# A nanobody against an SDR family oxidoreductase

The surface this nanobody covers is a patchwork of loops and helices, with hydrophobic side chains lying among charged and polar ones. It belongs to an NAD(P)-dependent oxidoreductase of the SDR family from Symbiochloris irregularis, and the sequence shown may be one domain of that protein. Structures and changes in binding alike come from computer modelling, not from laboratory measurement.

Target sequence: MKAAQFQPSDKHVVITGGASGIGLEICRSLAARGVASIAILDISLEALAAGEASLKGAGPIIRTFRADVTSEAEAVQAAHKQAGRLDIVFANAGIGPLGFMKDKDPTFYKKLMDVNYLGVVHTFKAALPIMLKQRSGHLVATNSVSGYAGAPGLSAYSASKYATRGLVESLRLELIGTGVHLHTTAPNFTATPMMAGAQQGLV

Starting nanobody: EVKLVESGGGLVQPGGSLRLSCAASGSISNFLWVGWYRQTPGKQRDLVADINTRGTANYGDSVKGRFTISRDNTKNTVYLQMNSLKPEDTAVYYCYGFSASVREYWGQGTQVTVSS

A model of the two together, with the target as the first chain:
Amino acid sequence: MKAAQFQPSDKHVVITGGASGIGLEICRSLAARGVASIAILDISLEALAAGEASLKGAGPIIRTFRADVTSEAEAVQAAHKQAGRLDIVFANAGIGPLGFMKDKDPTFYKKLMDVNYLGVVHTFKAALPIMLKQRSGHLVATNSVSGYAGAPGLSAYSASKYATRGLVESLRLELIGTGVHLHTTAPNFTATPMMAGAQQGLV
Amino acid sequence: EVKLVESGGGLVQPGGSLRLSCAASGSISNFLWVGWYRQTPGKQRDLVADINTRGTANYGDSVKGRFTISRDNTKNTVYLQMNSLKPEDTAVYYCYGFSASVREYWGQGTQVTVSS
């Protein structure tokens, strides 16, 4: 694994699904590491308010944006305008209900793909032009539950995470030489010191 | 915990109309999709219509052009206007929600019967 020198005190972070669960734990880890700001995107105004309050006084400037995980482009751009930079983007909004295929209508599979896969696509599509112009940045797909692939009740969820892996593998090759780096959180994978905080939020 | 309660079902003649309502006991503004499924005996539930947070609706092929879904987040209510009803629309209709907290919510269902 390559270690990069990282100065978190001047880094500006955007995280989708950051107001609760694993996303909020990632926010806590980033705050502890001293990042300059965290823009939390989530659809729930109640969760955004609670998450912002729980991070008050932790160091970073905390901003919140209400955003539908399936159409997040404006929120990412607004966060960039407020911070002036976009250093790290976590595409973390995708979680999934469990269910056996015999009990689920095919639209359940479509919805899970829309949230988990297309949510990542929308987030990265909004961030990428900004980071390419900067010639710097880190895109992170939080794939922290990918270790459950093949378990009963996970067919829709696993399919969506495998799709995200395909996206990441191809996009990583496209980014060679651009200064922009793409990471995933998967078993036995550690990217940068900042990405290690995302792994601490698992469970 | 949000509970979904359907109303507006009943008996109607072919070509007629019905309006189904689904009242939620709590806020639906955080639901990524709300909508309606239907089930005939011995078959799985099929999508009738759903609508996302931006108001974009999706319809099953057999109901396109005849049914209209809407959501009113201020009243926490989902509506299904069913026009030009046919005997094959006879089913139990279930209100459905998919929340941002990754839960599916189902109503108890309301019977719609289309017969002359």
């Amino acid at each position: 694994m390559k270690a990069a020198q990282f100065q978190p005190s001047d880094k500006h972070v955007v995280i989708t699904g950051g107001a609760s669960g694993i996303g909020l734990e990632i926010c806590r880890s980033l705050a502890a590491r001293g990042v300059a700001s965290i823009a939390i995107l989530d659809i729930s105004l109640e969760a955004l308010a609670a998450g912002e309050a729980s991070l008050k006084g932790a160091g970073p400037i905390i901003r919140t944006f209400r955003a539908d995980v399936t159409s997040e482009a404006e929120a990412v751009q607004a966060a960039h305008k407020q911070a002036g930079r976009l250093d790290i983007v976590f595409a973390n909004a995708g979680i999934g209900p469990l269910g056996f295929m015999k009990d689920k209508d095919p639209t359940f599979y479509k919805k899970l793909m829309d949230v988990n896969y297309l949510g990542v696509v929308h987030t990265f599509k909004a961030a990428l032009p900004i980071m390419l112009k900067q010639r710097s940045g880190h895109l992170v797909a939080t794939n922290s539950v990918s270790g459950y692939a093949g378990a009963p009740g996970l067919s829709a969820y696993s399919a969506s995470k495998y799709a995200t892996r395909g996206l990441v593998e191809s996009l990583r090759l496209e980014l060679i030489g651009t200064g922009v780096h793409l990471h995933t959180t998967a078993p036995n994978f550690t990217a940068t010191p900042m990405m290690a905080g995302a792994q601490q939020g698992l469970v | 915990e949000v509970k979904l309660v359907e109303s507006g079902g009943g008996l109607v003649q072919p070509g007629g109309s019905l309006r189904l309502s689904c009242a939620a006991s709590g806020s639906i503004s955080n639901f990524l999709w709300v909508g309606w499924y239907r089930q005939t005996p011995g078959k799985q539930r099929d999508l009738v219509a759903d609508i996302n947070t931006r108001g974009t609706a999706n319809y099953g092929d057999s109901v396109k052009g005849r049914f209209t879904i809407s959501r009113d987040n201020t009243k926490n209510t989902v509506y299904l206007q069913m026009n030009s009803l046919k005997p094959e629309d006879t089913a139990v209709y279930y209100c459905y929600g998919f929340s941002a907290s990754v839960r599916e919510y189902w109503g108890q269902g309301t019977q719609v019967t289309v017969s002359s």

Numbering runs sequentially along each chain and follows no antibody scheme. Each candidate mutates the working design, the best so far, and is compared with it.

## CDR2 and the surface around Lys111

What happens when the binder's Val34 to Phe in CDR1 is combined with Asn52 to Gln in CDR2?

Prediction: The candidate ranks far worse. Neither original residue has a steady contact with the target, yet the mutant cannot be placed with confidence. The contacts do not explain this, and the two mutations cannot be judged separately.

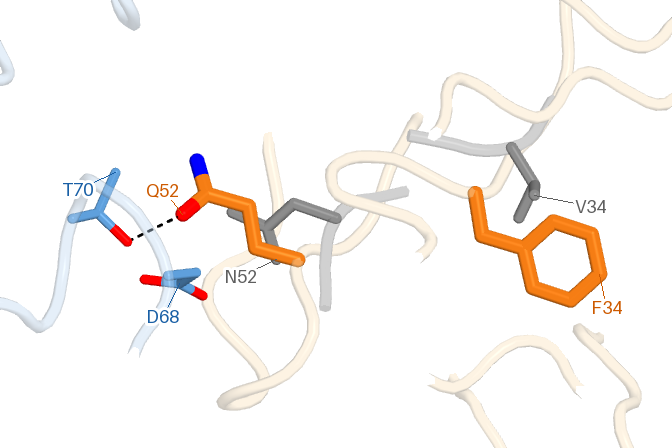
Asn52 to Gln and Val34 to Phe, shown with the target's Asp68 and Thr70, with old side chains gray, new ones orange and target residues blue. Here and below, any dashes link polar atoms that lie close in one sampled model; the text counts only contacts that most of the models share.

How does the binder fare with Asp50 to Tyr, in CDR2?

Prediction: The modelled interface deteriorates sharply. Asp50 forms a salt bridge with the target's Lys111, whereas the Tyr variant has no reliable pose. A bulky, neutral ring probably cannot stand in for a compact carboxylate beside that positive charge.

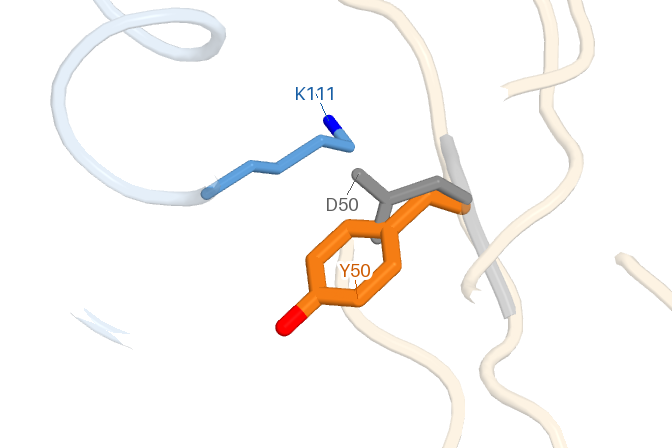
Asp50 to Tyr, overlaid on the earlier design's pose, with the target's Lys111.

What about two conservative mutations in CDR3, Tyr96 to Phe and Val102 to Ile?

Prediction: They are expected to reduce affinity greatly. Tyr96 lies against the target's Lys111, and Val102 against its Ile95, Gly96 and Pro97. With a hydroxyl removed from one and a carbon added to the other, the binding arrangement becomes uncertain. Either could be responsible.

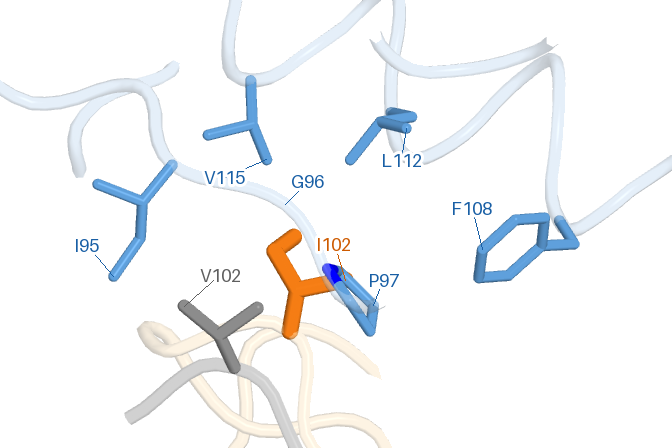
Val102 to Ile, overlaid on the earlier pose, with target residues including Ile95, Gly96 and Pro97.

Suppose Asn52 to Gln comes with its CDR2 neighbour, Thr53 to Ser?

Prediction: This pair is far inferior by the score. Asn52 has no lasting contact, but Thr53 rests on the target's Ile43 and hydrogen-bonds to Asp68. Serine keeps the hydroxyl and gives up the methyl, which might cost packing, but there is no trustworthy pose to confirm it.

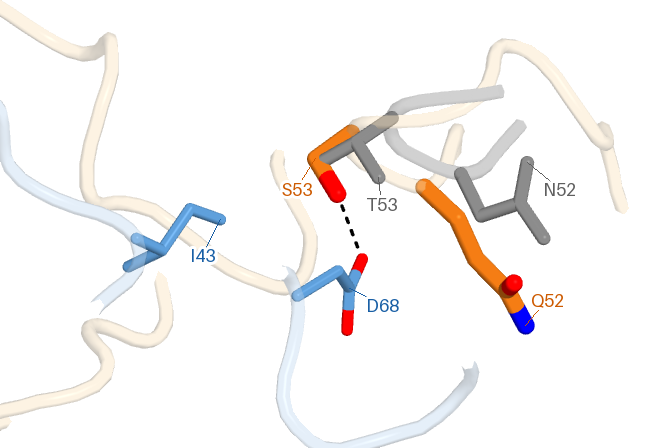
Thr53 to Ser and Asn52 to Gln, with the target's Ile43 and Asp68.

And if Thr53 to Ser is paired instead with Ser101 to Asn, in CDR3?

Prediction: The candidate ranks worse. Ser101 has no steady partner on the target to lose, and the mutant's position is again uncertain. Suspicion falls on Thr53, with its contacts to the target's Ile43 and Asp68, although neither pairing isolates it.

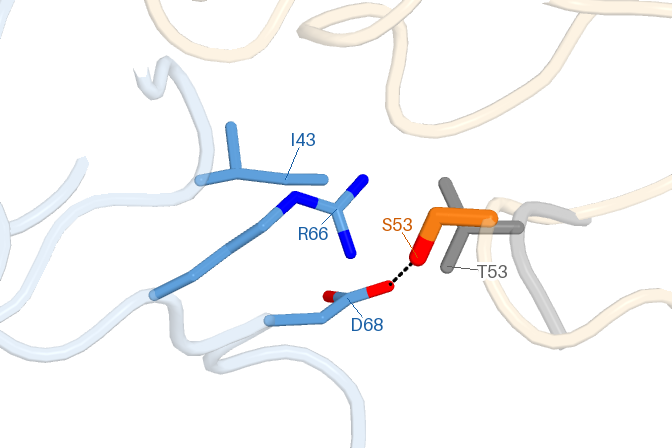
Thr53 to Ser, with the target's Ile43, Arg66 and Asp68.

## CDR3 and CDR1 over the Ile95 loop

What does Phe98 to Trp do in CDR3?

Prediction: It is expected to reduce affinity. Phe98 sits against the target's Pro97 and Lys111, and the Trp variant finds no convincing placement. The larger double ring may be too much for the space between that loop and helix.

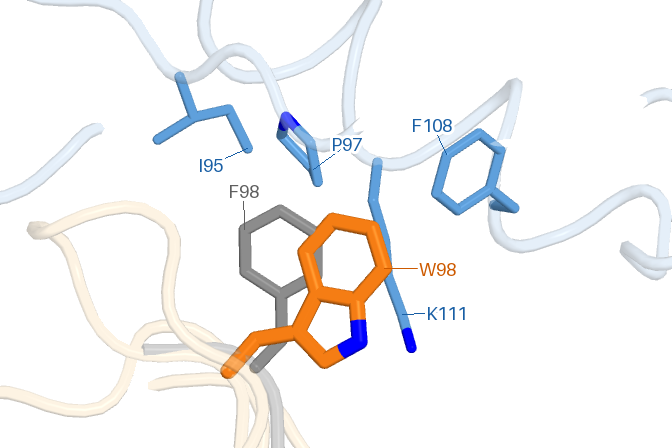
Phe98 to Trp, with the target's Ile95, Pro97, Phe108 and Lys111.

How do Asn52 to Ser in CDR2 and Val102 to Leu in CDR3 fare together?

Prediction: The candidate ranks far worse, with no dependable pose. Only Val102 has steady contacts to disturb, on the target's Ile95 to Pro97 stretch. Both enlargements of this valine have now fared badly, which suggests limited room, though each comes with a second mutation. The starting nanobody remains the working design.

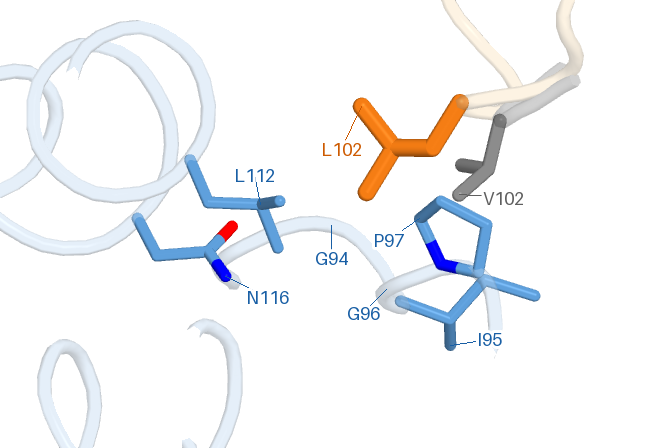
Val102 to Leu, with the target's Gly94 to Pro97 loop, Leu112 and Asn116.

What follows from Leu32 to Tyr in CDR1 together with Phe98 to Leu in CDR3?

Prediction: The modelled interface improves greatly, and this becomes the working design. Leu32 only grazes the target's Ile43, Asp68, Val69 and Val115, while Tyr32 packs against Ile43, Asp68, Thr70, Ile95 and Val115. A broad ring with a polar tip plausibly suits this partly greasy, partly polar patch.

At binder position 98, leucine keeps the contact with Lys111 and trades Pro97 for Ile95. The binder's Val102 also loses its packing on Pro97. The gain belongs to the pair of mutations.

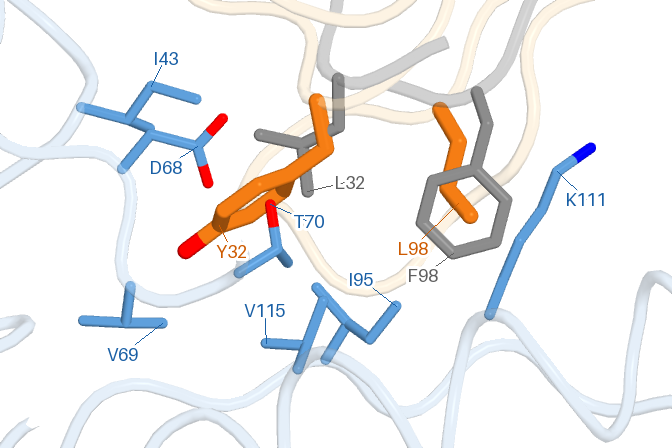
Leu32 to Tyr and Phe98 to Leu, with target residues including Ile43, Asp68, Thr70, Ile95, Lys111 and Val115.

Where do Phe31 to Met in CDR1 and Tyr96 to Arg in CDR3 lead?

Prediction: The result is far inferior by the score. In the working design, Phe31 only brushes the target's Ile43, and Tyr96 its Lys111, yet replacing both leaves the pose unresolved. Arginine could be repelled by the lysine, or the two rings could be supporting the binder's own loops.

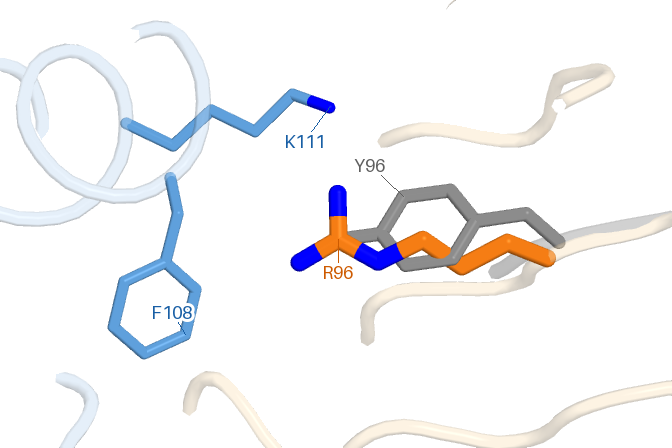
Tyr96 to Arg, overlaid on the earlier pose, with the target's Phe108 and Lys111.

What if Val34 to Phe returns, now with Ala100 to Ser in CDR3?

Prediction: This combination is expected to enhance affinity, and both mutations are kept. Position 34 still has no steady target contact. Ser100 retains alanine's light touch on the target's Ile43, Gly94 and Ile95, and adds one on Ser44.

The clearer gains lie elsewhere in CDR1. The binder's Ser27 now hydrogen-bonds to the target's Glu46, and its Ser29 packs on Leu45 and bonds to that residue's backbone. The effect may therefore be indirect, through how the loop sits. Phe34, part of an earlier loss, is evidently acceptable in this setting.

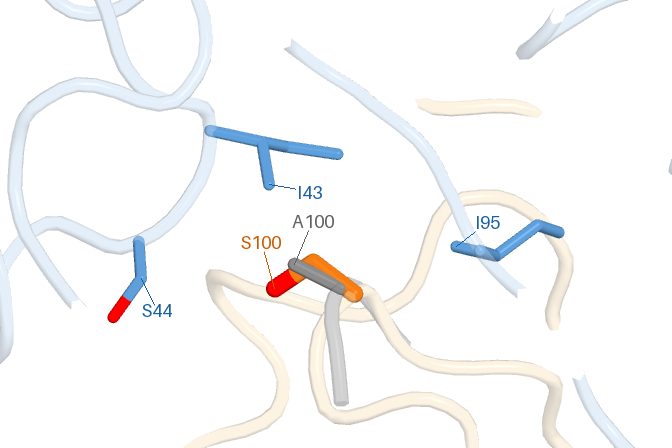
Ala100 to Ser, with the target's Ile43, Ser44 and Ile95.

How much does Leu98 to Ile, a swap of isomers in CDR3, matter?

Prediction: The modelled interface deteriorates badly. Leu98 packs on the target's Ile95 and Lys111, but Ile98 keeps only Lys111. Branching closer to the backbone probably gives it the wrong shape to reach both.

Other contacts shift too. The binder's Ser29 loses its packing on Leu45, Leu47 leaves Thr107, and Tyr37 exchanges a hydrogen bond to Lys111 for one to Asp105. New packing of Ser100 on the target's Ile43 does not compensate.

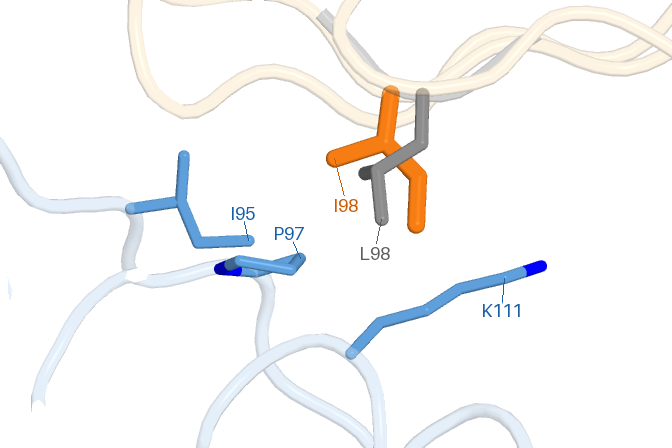
Leu98 to Ile, with the target's Ile95, Pro97 and Lys111.

## The loops around Ile43, Thr70 and Gly96

What is the effect of one added hydroxyl in CDR1, Phe31 to Tyr?

Prediction: The candidate ranks far worse. Either ring makes only glancing contact with the target's Ile43, but the binder's Ser27 and Ser29 lose their hold on Glu46 and Leu45. Phe31 may help position CDR1, a role that would also fit the loss seen in the candidate carrying Met31.

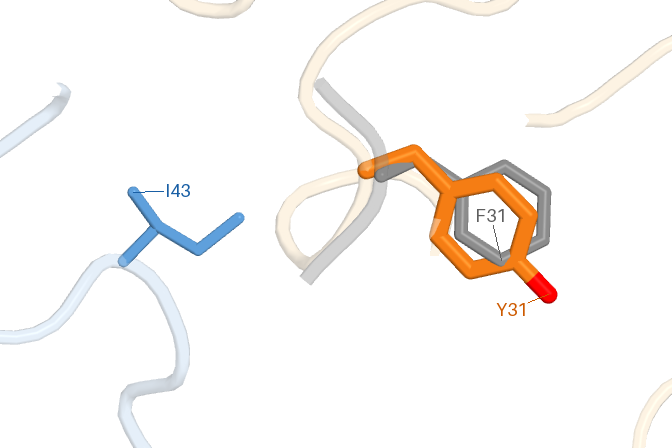
Phe31 to Tyr, with the target's Ile43.

What happens when Val102 to Gly removes a CDR3 side chain altogether?

Prediction: The candidate is superior by the score and becomes the working design. Val102 packs on the target's Ile95 and Gly96, whereas Gly102 merely skims these and Pro97. Added contact cannot explain the gain. Glycine may relieve crowding or let CDR3 bend more comfortably, in keeping with the poor showing of the candidates carrying Ile or Leu here.

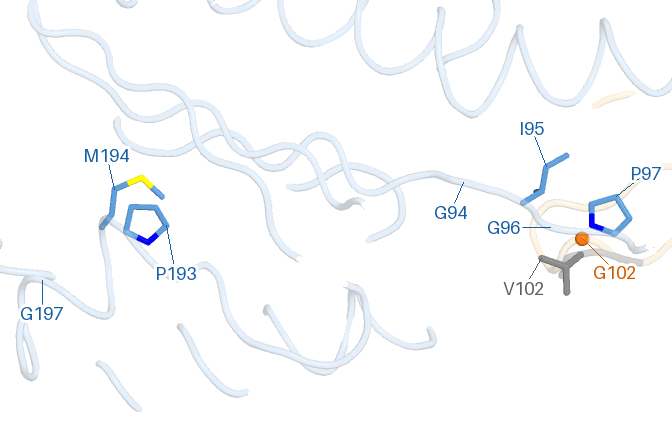
Val102 to Gly, with the target's Gly94 to Pro97 loop, Pro193, Met194 and Gly197.

How does the reversal Tyr32 to Leu in CDR1 fare alongside Thr53 to Ser in CDR2?

Prediction: Together they are expected to reduce affinity. Leu32 still packs on the target's Ile43 and Ile95 but gives up Asp68, Thr70 and Val115. Ser53 matches threonine, packing on Ile43 and Asp68 and hydrogen-bonding to the latter. The missing tyrosine is thus the likelier cause, although every candidate with Ser53 has ranked worse.

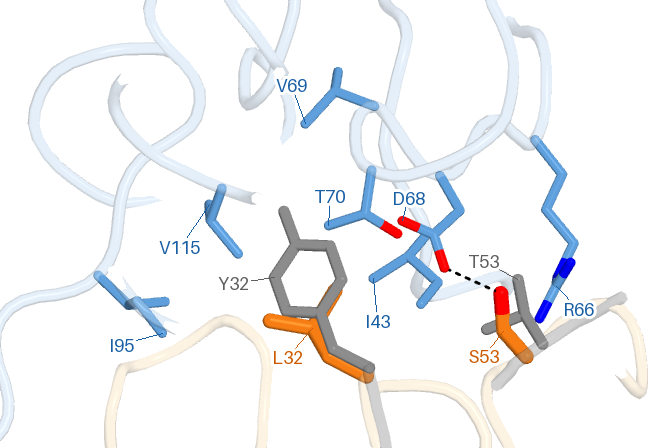
Tyr32 to Leu and Thr53 to Ser, with target residues including Ile43, Asp68, Thr70, Ile95 and Val115.

And Asn52 to Gln in CDR2, this time with Arg103 to Val in CDR3?

Prediction: The modelled interface improves, and both mutations are carried forward. Asn52 now lies just within reach of the target's Asp68 and Thr70, and the longer Gln52 hydrogen-bonds to Thr70. Position 103 has no steady contact before or after. The binder's Tyr37 gains packing on the target's Asp105, though its Asp46 also comes near that like charge.

The new bond may help, but Val103 could contribute too. Gln52 features in two earlier losses, so any benefit seems to depend on the surrounding sequence.

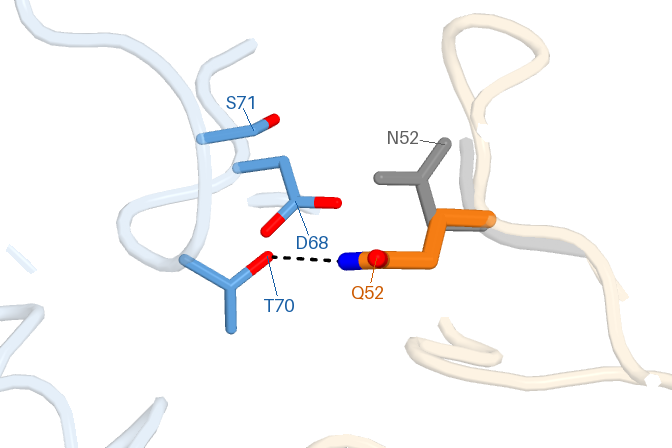
Asn52 to Gln, with the target's Asp68, Thr70 and Ser71.

## The whole interface

That candidate is the best overall, ranking far better than the start, with a confidently predicted interface. It carries Leu32 to Tyr, Val34 to Phe, Asn52 to Gln, Phe98 to Leu, Ala100 to Ser, Val102 to Gly and Arg103 to Val.

Final nanobody: EVKLVESGGGLVQPGGSLRLSCAASGSISNFYWFGWYRQTPGKQRDLVADIQTRGTANYGDSVKGRFTISRDNTKNTVYLQMNSLKPEDTAVYYCYGLSSSGVEYWGQGTQVTVSS

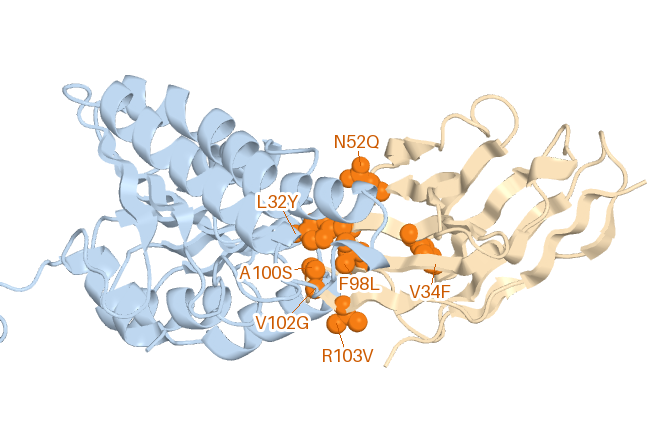
The final complex, with the target pale blue, the binder pale orange and the side chains that differ from the start as orange spheres.

What does this target want from a binder? The predictions favor a hydrophobic centre: a broad aromatic at binder position 32 spanning the target's Ile43, Thr70, Ile95 and Val115, Trp33 beside it on Lys111 and Val115, and leucine at 98 reaching both Ile95 and Lys111.

Around that centre, they favor complementary charges and hydrogen bonds. The binder's Asp50 and Glu104 pair with the target's Lys111 and Lys104, and its Arg54 with Glu72 and Glu74. Gln52 bonds to Thr70, framework Tyr37 to Thr107 and Lys111, and the small polar Ser27 and Ser29 hold the edge at Leu45 and Glu46.

The predictions also favor glycine at binder position 102 and keeping Phe31, although both touch the target only lightly. They argue against Tyr at 31 or 50 and against Trp or Ile at 98. More tentatively, since these mutations come only in pairs, they discourage enlarging position 102, replacing Tyr96 or trimming Thr53 to Ser.